The target is a PD-(D/E)XK endonuclease-like domain-containing protein from Sphingomonadaceae, possibly represented here by a single domain. Its binding site is mostly helical, with aromatic and aliphatic side chains next to a group of glutamates. The binder is a 126-residue nanobody, numbered sequentially along its chain rather than by an antibody scheme.

Target sequence: MKHAPLRGAVFHAILRDCLEAQRPPKETEIQLIACKIWQDSFAAITHKNWHDLVPDGEEYEYTINAARMAFGLHTTNTAA

Starting nanobody: QVQLQESGGGLVQAGGSLRLSCAASGSTSSIVFTGWYRQAPGKEREFVAGIFRKGGTYYADSVKGRFTISRDNAKNTVYLQMNSLKPEDTAVYYCAVFIFGGSSSSSSPGGFYNYWGQGTQVTVSS

A model of the two together, with the target as the first chain:
């Protein structure tokens, strides 16, 4: 049985708050969404939780950038 | 826009081998992860194997030691070598790519894109 994704509701709540306050998302809000993206996408595959990831590693970088892009923010450069 | 084409499925006897291919075309430079998934009749789709852009590979426990994922960047193609096949491996195999930071209009939760192939049937007879 598949439920509607709970991370969608949290994301939309953050978006609503940002729009009403005319502010960008806080770093803590970006981190929360990155955590949900990682846990839903790769945690079971990799056996790693969001907080286990090395912040300069590719897995963290792709996921935090996905969270930023979900809010329409500029991504950081990830030179190889 | 990314298009995926799986190939290499078929009928094989238990103990045999197959190699699946997932050829990607279009805007492939944004792909950060390519994965193989499978769905047997009456079951939910499950992860099989995947490879990150910088080469990290991951496998479902049920296929470790038997399946190997690899990538040929020149051909934009990801391969799944399946050895020692069992009847339990019978399924439709799907290739998927994950592109972080794509359009939020997709139905993918959390505002990222993924693209799926149409699937290739693998049937392992006992």
């Amino acid at each position: 049985m598949k439920h509607a994704p709970l991370r969608g509701a949290v994301f939309h709540a953050i978006l609503r708050d940002c729009l009403e306050a005319q502010r960008p998302p806080k770093e803590t809000e970006i981190q929360l969404i990155a955590c949900k993206i990682w846990q839903d996408s790769f945690a079971a595959i990799t056996h790693k939780n969001w907080h286990d990831l090395v912040p300069d590693g590719e897995e963290y970088e792709y996921t935090i950038n996905a969270a930023r892009m979900a809010f329409g923010l500029h991504t950081t450069n990830t030179a190889a | 826009q990314v298009q995926l084409q799986e190939s290499g499925g078929g009928l094989v006897q238990a103990g045999g081998s197959l190699r699946l291919s997932c050829a990607a075309s279009g805007s492939t430079s944004s792909i950060v992860f390519t994965g193989w998934y499978r769905q047997a009749p009456g079951k939910e789709r499950e992860f099989v194997a995947g490879i990150f852009r910088k080469g990290g590979t991951y496998y479902a426990d049920s296929v470790k030691g038997r399946f190997t994922i690899s990538r040929d960047n020149a051909k934009n193609t990801v391969y799944l070598q399946m050895n020692s096949l069992k009847p339990e491996d019978t399924a439709v195999y799907y290739c998927a790519v994950f592109i972080f930071g794509g359009s939020s209009s997709s139905s993918s939760p959390g505002g990222f894109y993924n693209y799926w192939g149409q699937g290739t049937q693998v049937t392992v007879s006992s």

All structures and outcomes here are computed, and none has been confirmed by experiment.

In the starting model, the binder's Phe33 (CDR1), Phe52 (CDR2) and Phe98 (CDR3) gather around target Phe42, while its Val32, Arg53 and Phe100 meet target Tyr62. CDR2 also faces target Glu58 and Glu59, and framework Phe47 rests on target Ile45. Each mutant is built on and compared with the reference, meaning the best design so far.

## Mutant 1: G110K

The predicted affinity conferred by G110K trails that of the reference, the starting design. Gly110 in CDR3 only grazes target Ile37 and Ala70, and with lysine there the binder cannot be placed with confidence. A long, charged side chain may fit poorly beside these nonpolar residues in this version of the loop, though such faint contacts explain little.

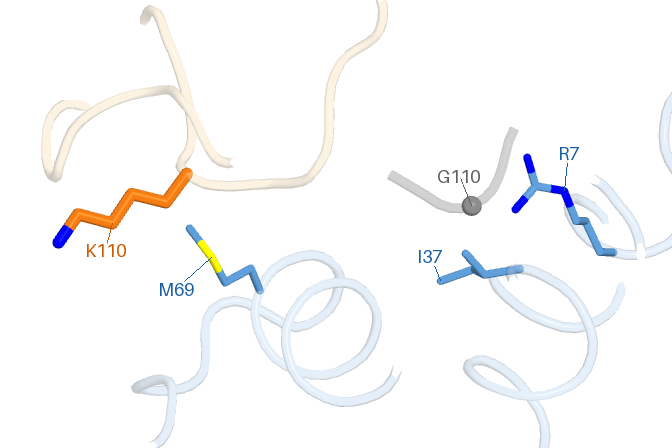
G110K laid onto the reference pose near target Arg7, Ile37 and Met69, with the old side chain gray, the new one orange and target residues blue. In every panel, a dashed line is a polar contact in that particular model; the text goes by what most predictions agree on, which may be fewer bonds.

## Mutant 2: K54R + F100Y

With K54R + F100Y in place, the target is predicted to be engaged far better than by the reference. In CDR2, Arg54 keeps the lysine's backbone hydrogen bond and packing with target Glu58 and adds a salt bridge to Glu61. In CDR3, Tyr100 keeps the phenylalanine's contacts with target Tyr62 and Ala66 and extends to Asn65 and Met69. The binder's Pro109 also picks up target Phe11.

Arginine's broad guanidinium suits an acidic surface, and tyrosine offers a polar tip without giving up the ring. Either or both could account for the gain. This mutant becomes the reference.

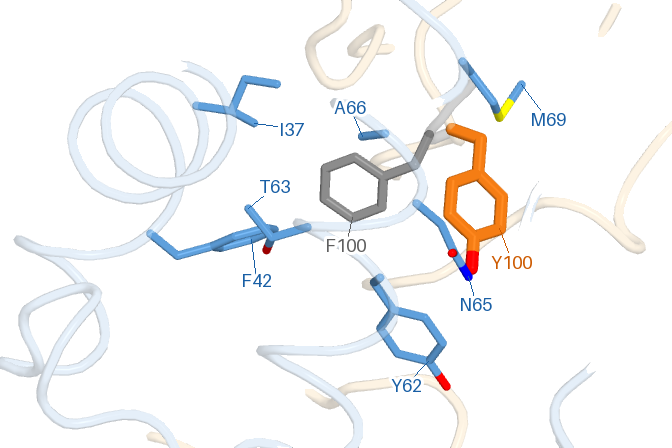
F100Y among target residues including Tyr62, Asn65, Ala66 and Met69.

## Mutant 3: G110K

Against the new reference, G110K is predicted to leave the nanobody a far poorer binder. Gly110 lies at the fringe of target Ile37, Ala66 and Ala70, and lysine again yields no reliable model of the complex. The stronger predicted interface does not rescue it, so this CDR3 may need glycine's small size or backbone freedom.

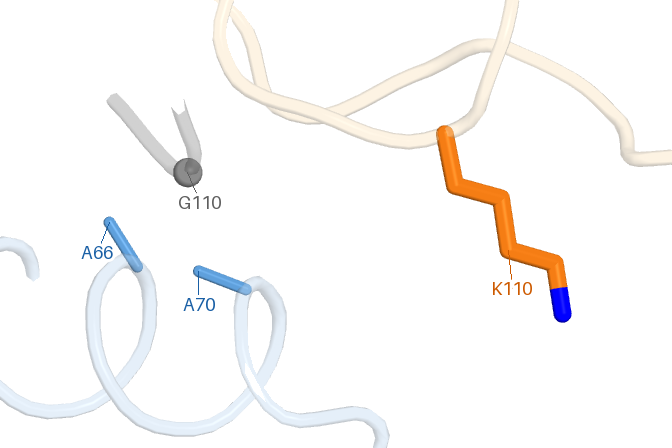
G110K laid onto the reference pose beside target Ala66 and Ala70.

## Mutant 4: Y100R + F112Y

It would seem from the prediction that Y100R + F112Y leaves affinity for the target far lower. In the reference, the binder's Tyr100 covers the helix face from target Tyr62 to Met69, and its Phe112 nestles among target Ile37, Ser41, Phe42, Tyr62 and Ala66. The mutant has no dependable pose. Both CDR3 mutations bring polarity to a largely nonpolar surface, a plausible cost that cannot be divided between them.

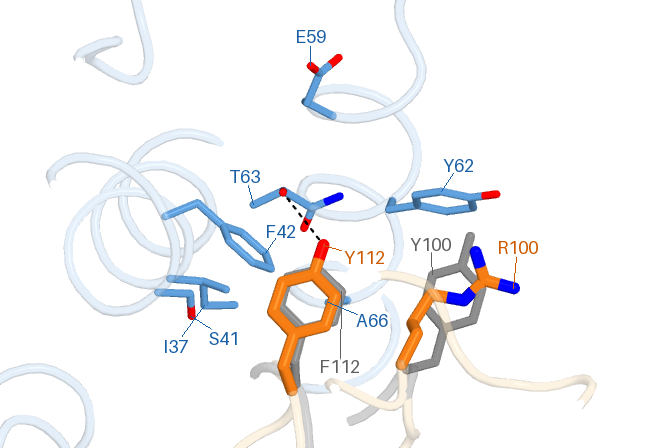
F112Y and Y100R with target residues including Ile37, Ser41, Phe42, Tyr62 and Ala66.

## Mutant 5: F33W + Y100M + G110F

Following F33W + Y100M + G110F, the nanobody is expected to bind the target more weakly. Its Trp33 reaches target Ile45 as well as Phe42, Met100 touches the same residues as the tyrosine, and Phe110 settles against target Leu6, Phe11 and Ala70. However, the binder moves on the target, and its Pro109 loses target Phe11. The added bulk may displace an existing fit, so touching more residues need not be an improvement.

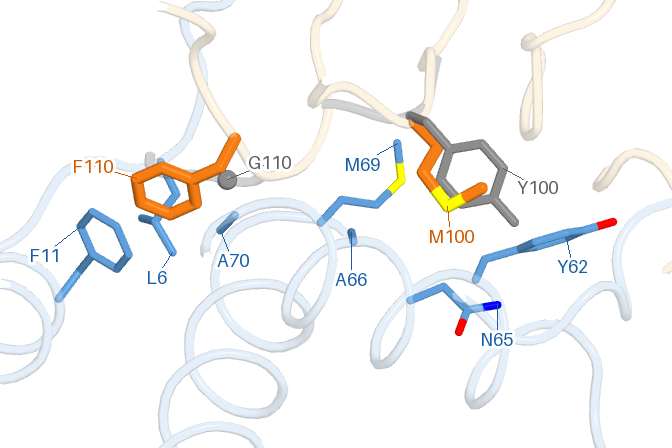
Y100M and G110F with target Leu6, Phe11, Tyr62, Asn65, Ala66, Met69 and Ala70.

## Mutant 6: F98R + G110S

The computed affinity conferred by F98R + G110S falls far short of the reference's. The binder's Phe98 normally lies against target Phe42, and Gly110 skims the edge of the site. The mutant's position on the target is uncertain. A charge in an aromatic cluster is likely to be costly, but the loss of glycine could contribute too.

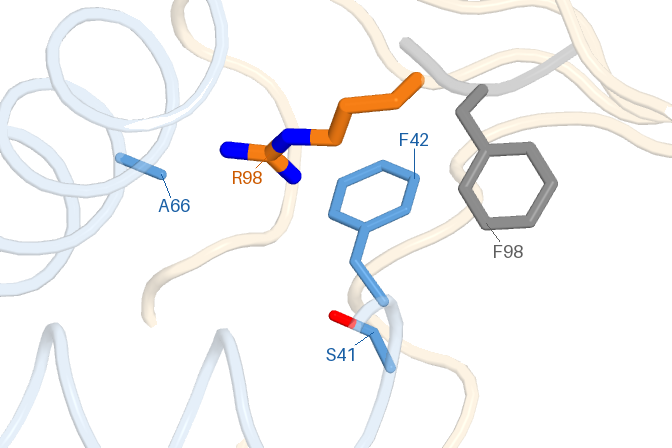
F98R beside target Ser41, Phe42 and Ala66.

## Mutant 7: Y58L

With Y58L in place, the modelled engagement of the target is far worse than with the reference. The binder's Tyr58, in CDR2, leans on target Thr46 and Lys48 and hydrogen bonds to Lys48 and Glu59. With leucine, no trustworthy pose emerges. This single mutation removes both ring and hydroxyl, which suggests that hydrophobicity alone is insufficient at this polar edge.

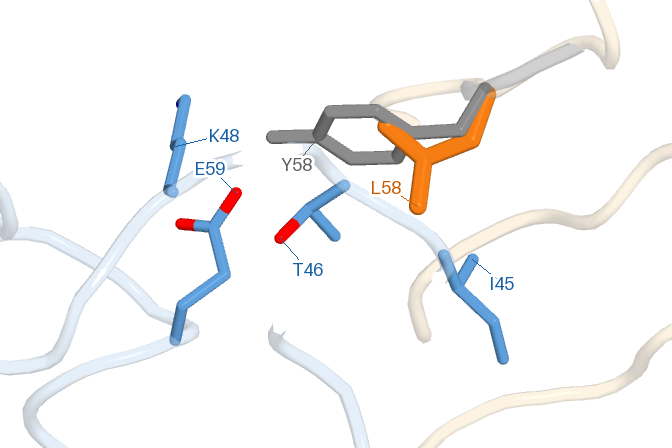
Y58L laid onto the reference pose near target Ile45, Thr46, Lys48 and Glu59.

## Mutant 8: F33M + R53D

Against the reference, F33M + R53D is predicted to make a much poorer binder. The binder's Met33 still meets target Phe42, and Asp53 keeps contact with target Tyr62 while forming a hydrogen bond to it, but the overall placement changes. The contacts alone do not explain the loss. Aspartate may be repelled by the nearby target glutamates, and methionine may fit Phe42 less well than a flat ring.

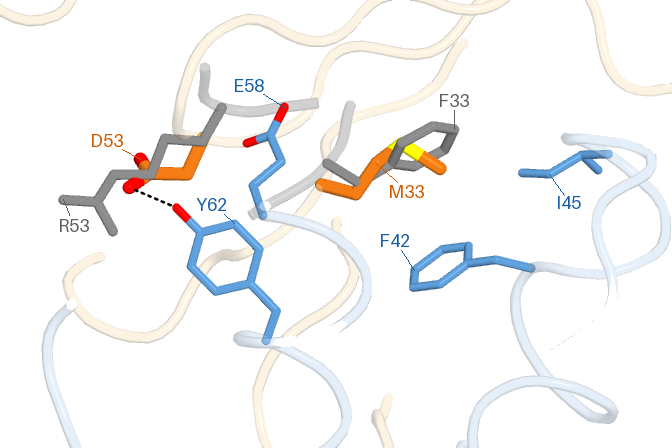
F33M and R53D with target Phe42, Ile45, Glu58 and Tyr62.

## Mutant 9: V32I + F52Q + G110S

V32I + F52Q + G110S would seem to leave predicted affinity far lower. In the reference, the binder's Val32 touches target Tyr62, Gly110 is peripheral, and Phe52 spans target Trp38, Phe42, Glu58, Glu59 and Tyr62. The mutant cannot be reliably positioned. Replacing so central a ring with a polar amide is a plausible cause, although none of these mutations is tested alone.

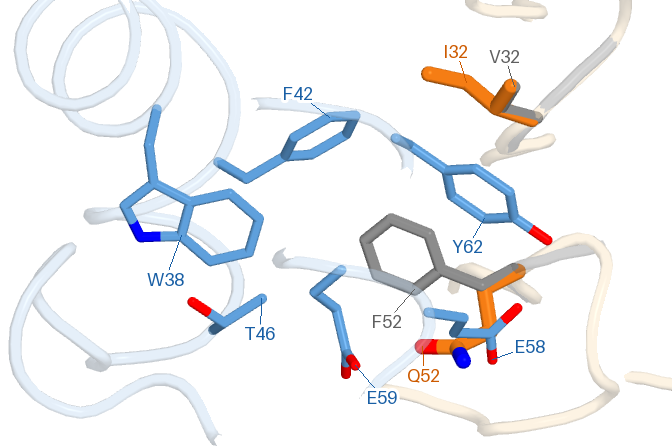
F52Q and V32I laid onto the reference pose near target Trp38, Phe42, Glu58, Glu59 and Tyr62.

## Mutant 10: F52W

Following F52W, the nanobody binds more weakly in the prediction. Its Trp52 retains all of the phenylalanine's partners and adds a hydrogen bond to target Glu59, which the binder's Tyr58 now also presses against. These gains do not account for the decline. Taken with the glutamine mutant, the result suggests a pocket that prefers a nonpolar ring of phenylalanine's size.

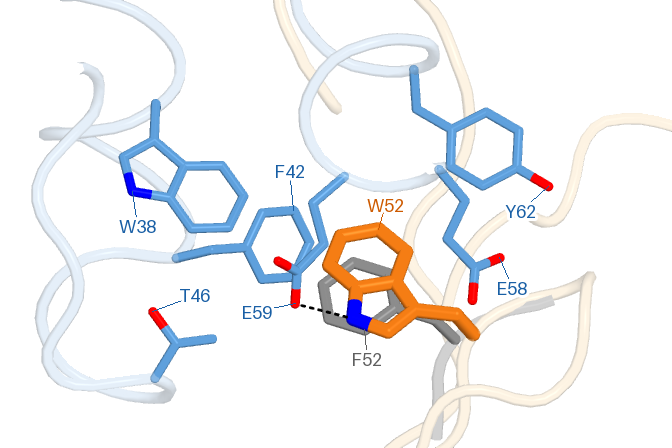
F52W among target Trp38, Phe42, Thr46, Glu58, Glu59 and Tyr62.

## Mutant 11: G56T

The predicted affinity conferred by G56T exceeds that of the reference. Gly56 in CDR2 offers target Glu58 only a backbone hydrogen bond. Threonine keeps it and adds another through its side chain, while the binder's Phe98 gains contact with target Ser41. A short hydroxyl-bearing residue probably helps by satisfying a carboxylate that the loop already holds. This mutant becomes the reference.

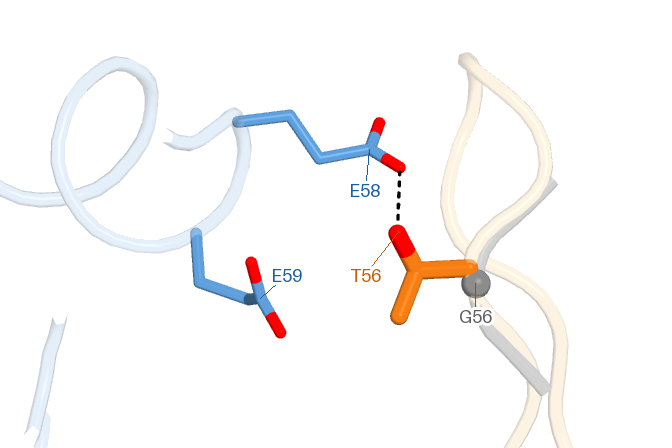
G56T beside target Glu58 and Glu59.

## Mutant 12: G101A + S103P + S108A

With G101A + S103P + S108A in place, the target is expected to be engaged better than by the reference. Little changes at the interface. The binder's Ala101 loses the glycine's faint touch on target Met69, Pro103 brushes target Gly72 as well as Met69 and Ala70, and position 108 still has no lasting partner. These mutations may stiffen a flexible CDR3 in a useful shape, but the contacts cannot establish that. All three are carried forward in the new reference.

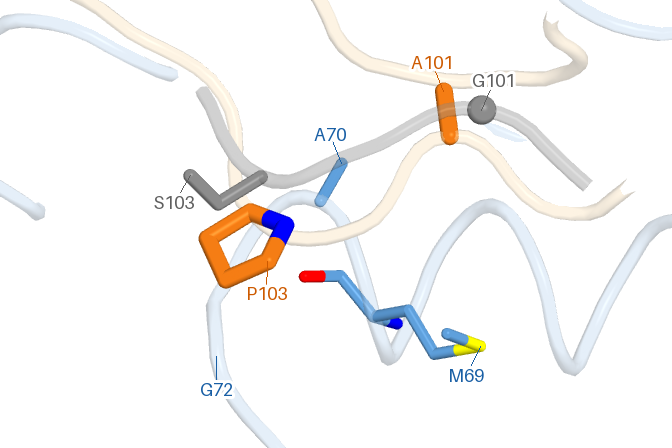
S103P and G101A near target Met69, Ala70 and Gly72.

## Mutant 13: G102P + S107E

Against the reference, G102P + S107E is predicted to leave a far poorer binder. The binder's Pro102 sits against target Met69, which glycine only grazed, and position 107 remains without a regular partner. The nanobody repositions, its Arg54 gaining target Tyr62 and its Tyr58 losing packing with target Lys48. Proline here may impose an unsuitable bend, though the new charge is not ruled out.

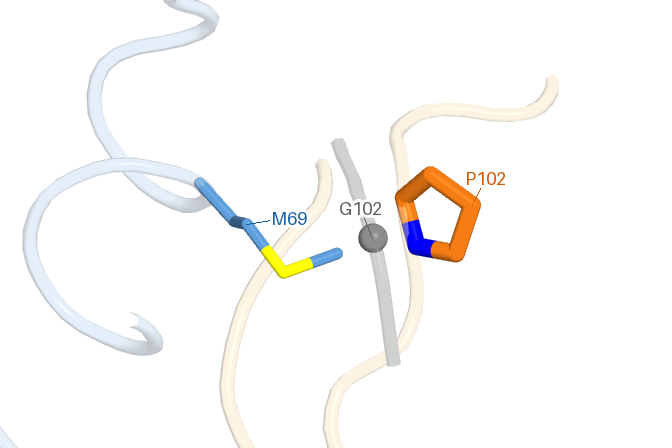
G102P next to target Met69.

## Mutant 14: F98Y + S107E + G110K

It would seem that F98Y + S107E + G110K leaves computed affinity about where it was. The binder's Tyr98 keeps target Phe42 but loses Ser41, Glu107 lightly touches target Phe11, and Lys110 has no persistent contact. Keeping a ring at 98 may be sufficient. Lysine at 110 is now tolerated, at least in this combination, and the reference stays unchanged.

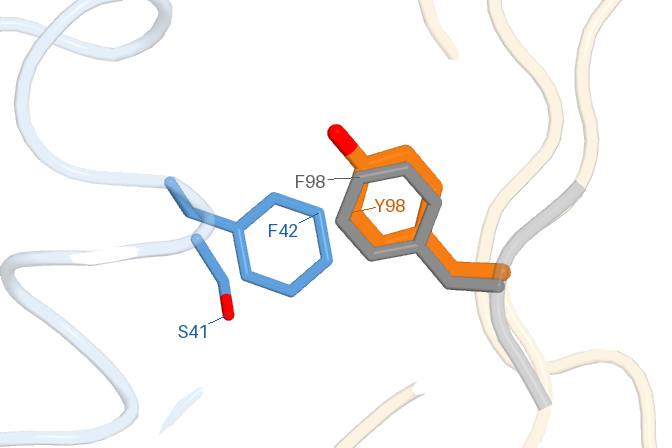
F98Y beside target Ser41 and Phe42.

## Mutant 15: I99A + G110K

Following I99A + G110K, the nanobody is predicted to bind about as strongly as before. Neither new residue holds a contact with the target, and the old ones had only Gly110's slight brush with target Ala70. Elsewhere, the binder's Tyr100 gains a hydrogen bond to target Asn65, while its Tyr58 and Phe112 add packing with target Glu59 and Ser41, respectively. These bring no evident benefit, and the mutations are not kept.

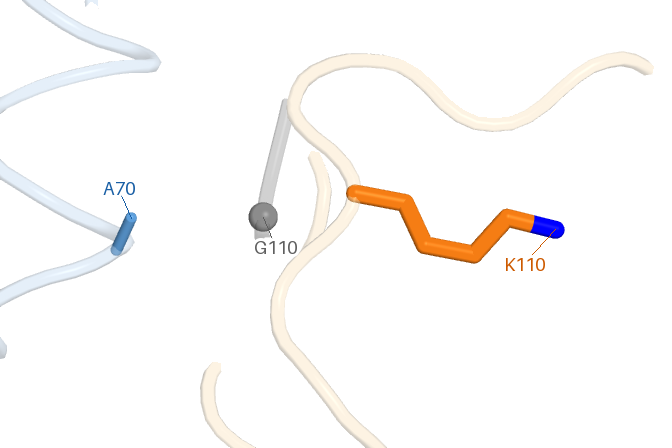
G110K near target Ala70.

## Mutant 16: V32L + R53M + R54N

The modelled affinity conferred by V32L + R53M + R54N lags far behind the reference's. The binder's Val32 and Arg53 normally contact target Tyr62, Arg53 with a hydrogen bond. Both arginines make backbone hydrogen bonds with target Glu58, and Arg54 pairs with Glu61. The mutant gives no credible pose. Removing both positive charges opposite an acidic patch is a likely explanation, though the larger leucine may also interfere.

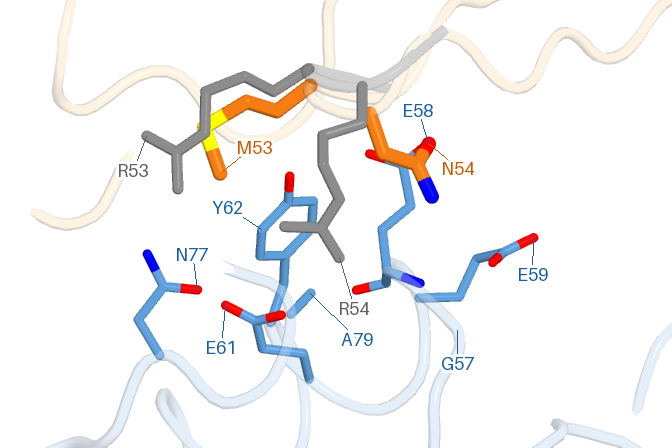
R54N and R53M laid onto the reference pose near target residues including Glu58, Glu59, Glu61 and Tyr62.

## Mutant 17: G110K

With G110K alone in place, the target is predicted to be engaged about as well as by the reference. The binder's Lys110, like the glycine, only skirts target Ala70, so glycine is retained. The same mutation was harmful in earlier backgrounds, where position 110 also lay near target Ile37. The intervening mutations may have reshaped CDR3 enough to give lysine room.

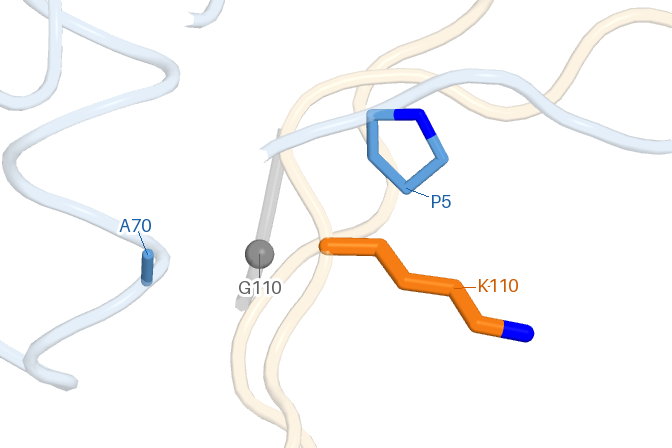
G110K with target Pro5 and Ala70.

## Mutant 18: Y58F + F98Y + S105L

Against the reference, Y58F + F98Y + S105L is predicted to produce a much poorer binder. The binder's Phe58 still rests on target Thr46 and Lys48 but loses the hydrogen bonds to Lys48 and Glu59. Its Tyr98 retains target Ser41 and Phe42, and Leu105 makes glancing new contacts with target His12 and Leu15. F98Y was tolerated in another combination and Y58L was harmful alone, so the missing hydroxyl is the leading suspect, although this mutant does not isolate it.

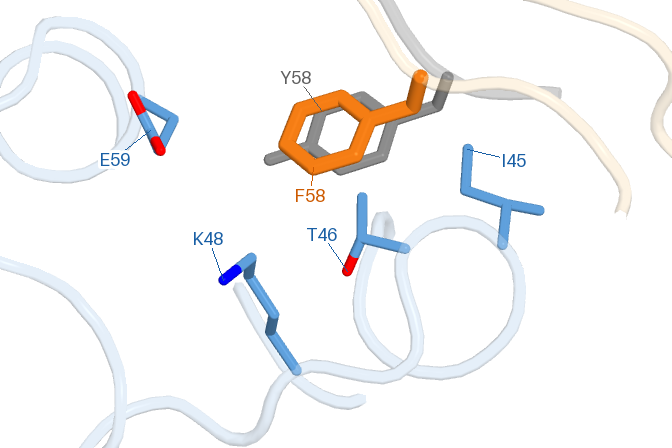
Y58F beside target Ile45, Thr46, Lys48 and Glu59.

## The resulting design

The best design overall is mutant 12, which carries K54R + G56T + F100Y + G101A + S103P + S108A. It is predicted to bind far better than the starting nanobody, with a confidently modelled interface.

Final sequence: QVQLQESGGGLVQAGGSLRLSCAASGSTSSIVFTGWYRQAPGKEREFVAGIFRRGTTYYADSVKGRFTISRDNAKNTVYLQMNSLKPEDTAVYYCAVFIYAGPSSSSAPGGFYNYWGQGTQVTVSS

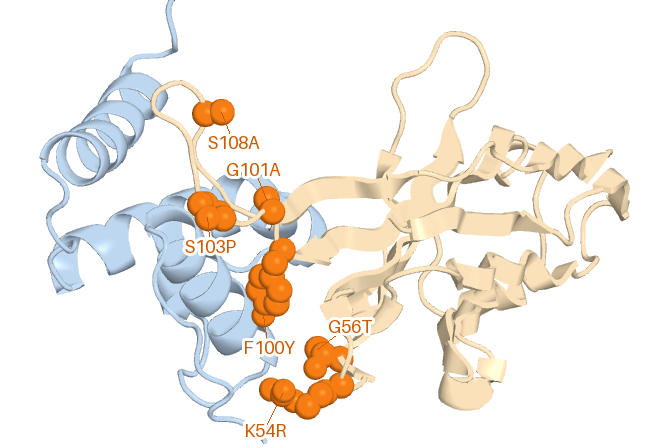
The whole final complex, with the target pale blue, the binder pale orange and side chains that differ from the start shown as orange spheres.

## What the target asks of a binder

The predictions favor aromatic side chains over the nonpolar surface around target Phe42 and Tyr62. On the binder, that means phenylalanine at 33, 52, 98 and 112, with Val32 and Phe47 alongside and Tyr100 extending toward target Asn65 and Met69. Tyrosine can be tolerated at 98, but tryptophan at 52 is predicted to weaken binding despite an extra hydrogen bond.

At the acidic edge, they favor positive charge and hydrogen bond donors in CDR2. The binder's Arg53, Arg54, Gly55 and Thr56 hold target Glu58, Arg54 reaches Glu61, and Tyr58 links target Lys48 and Glu59. The evidence is most direct for Thr56 and Tyr58, each tested by a single mutation.

The middle of CDR3 appears to matter largely through its shape. The favored loop combines Ala101, Pro103 and Ala108, and its Ser104 forms a backbone hydrogen bond with target Ala70. Tolerance at binder position 110 depends on the background, and no substitution there shows a benefit.

The predictions argue against removing the hydroxyl at binder position 58 and, with less certainty because the mutations came in groups, against losing the CDR2 arginines, placing charged or amide side chains in the aromatic cluster, or putting proline at 102.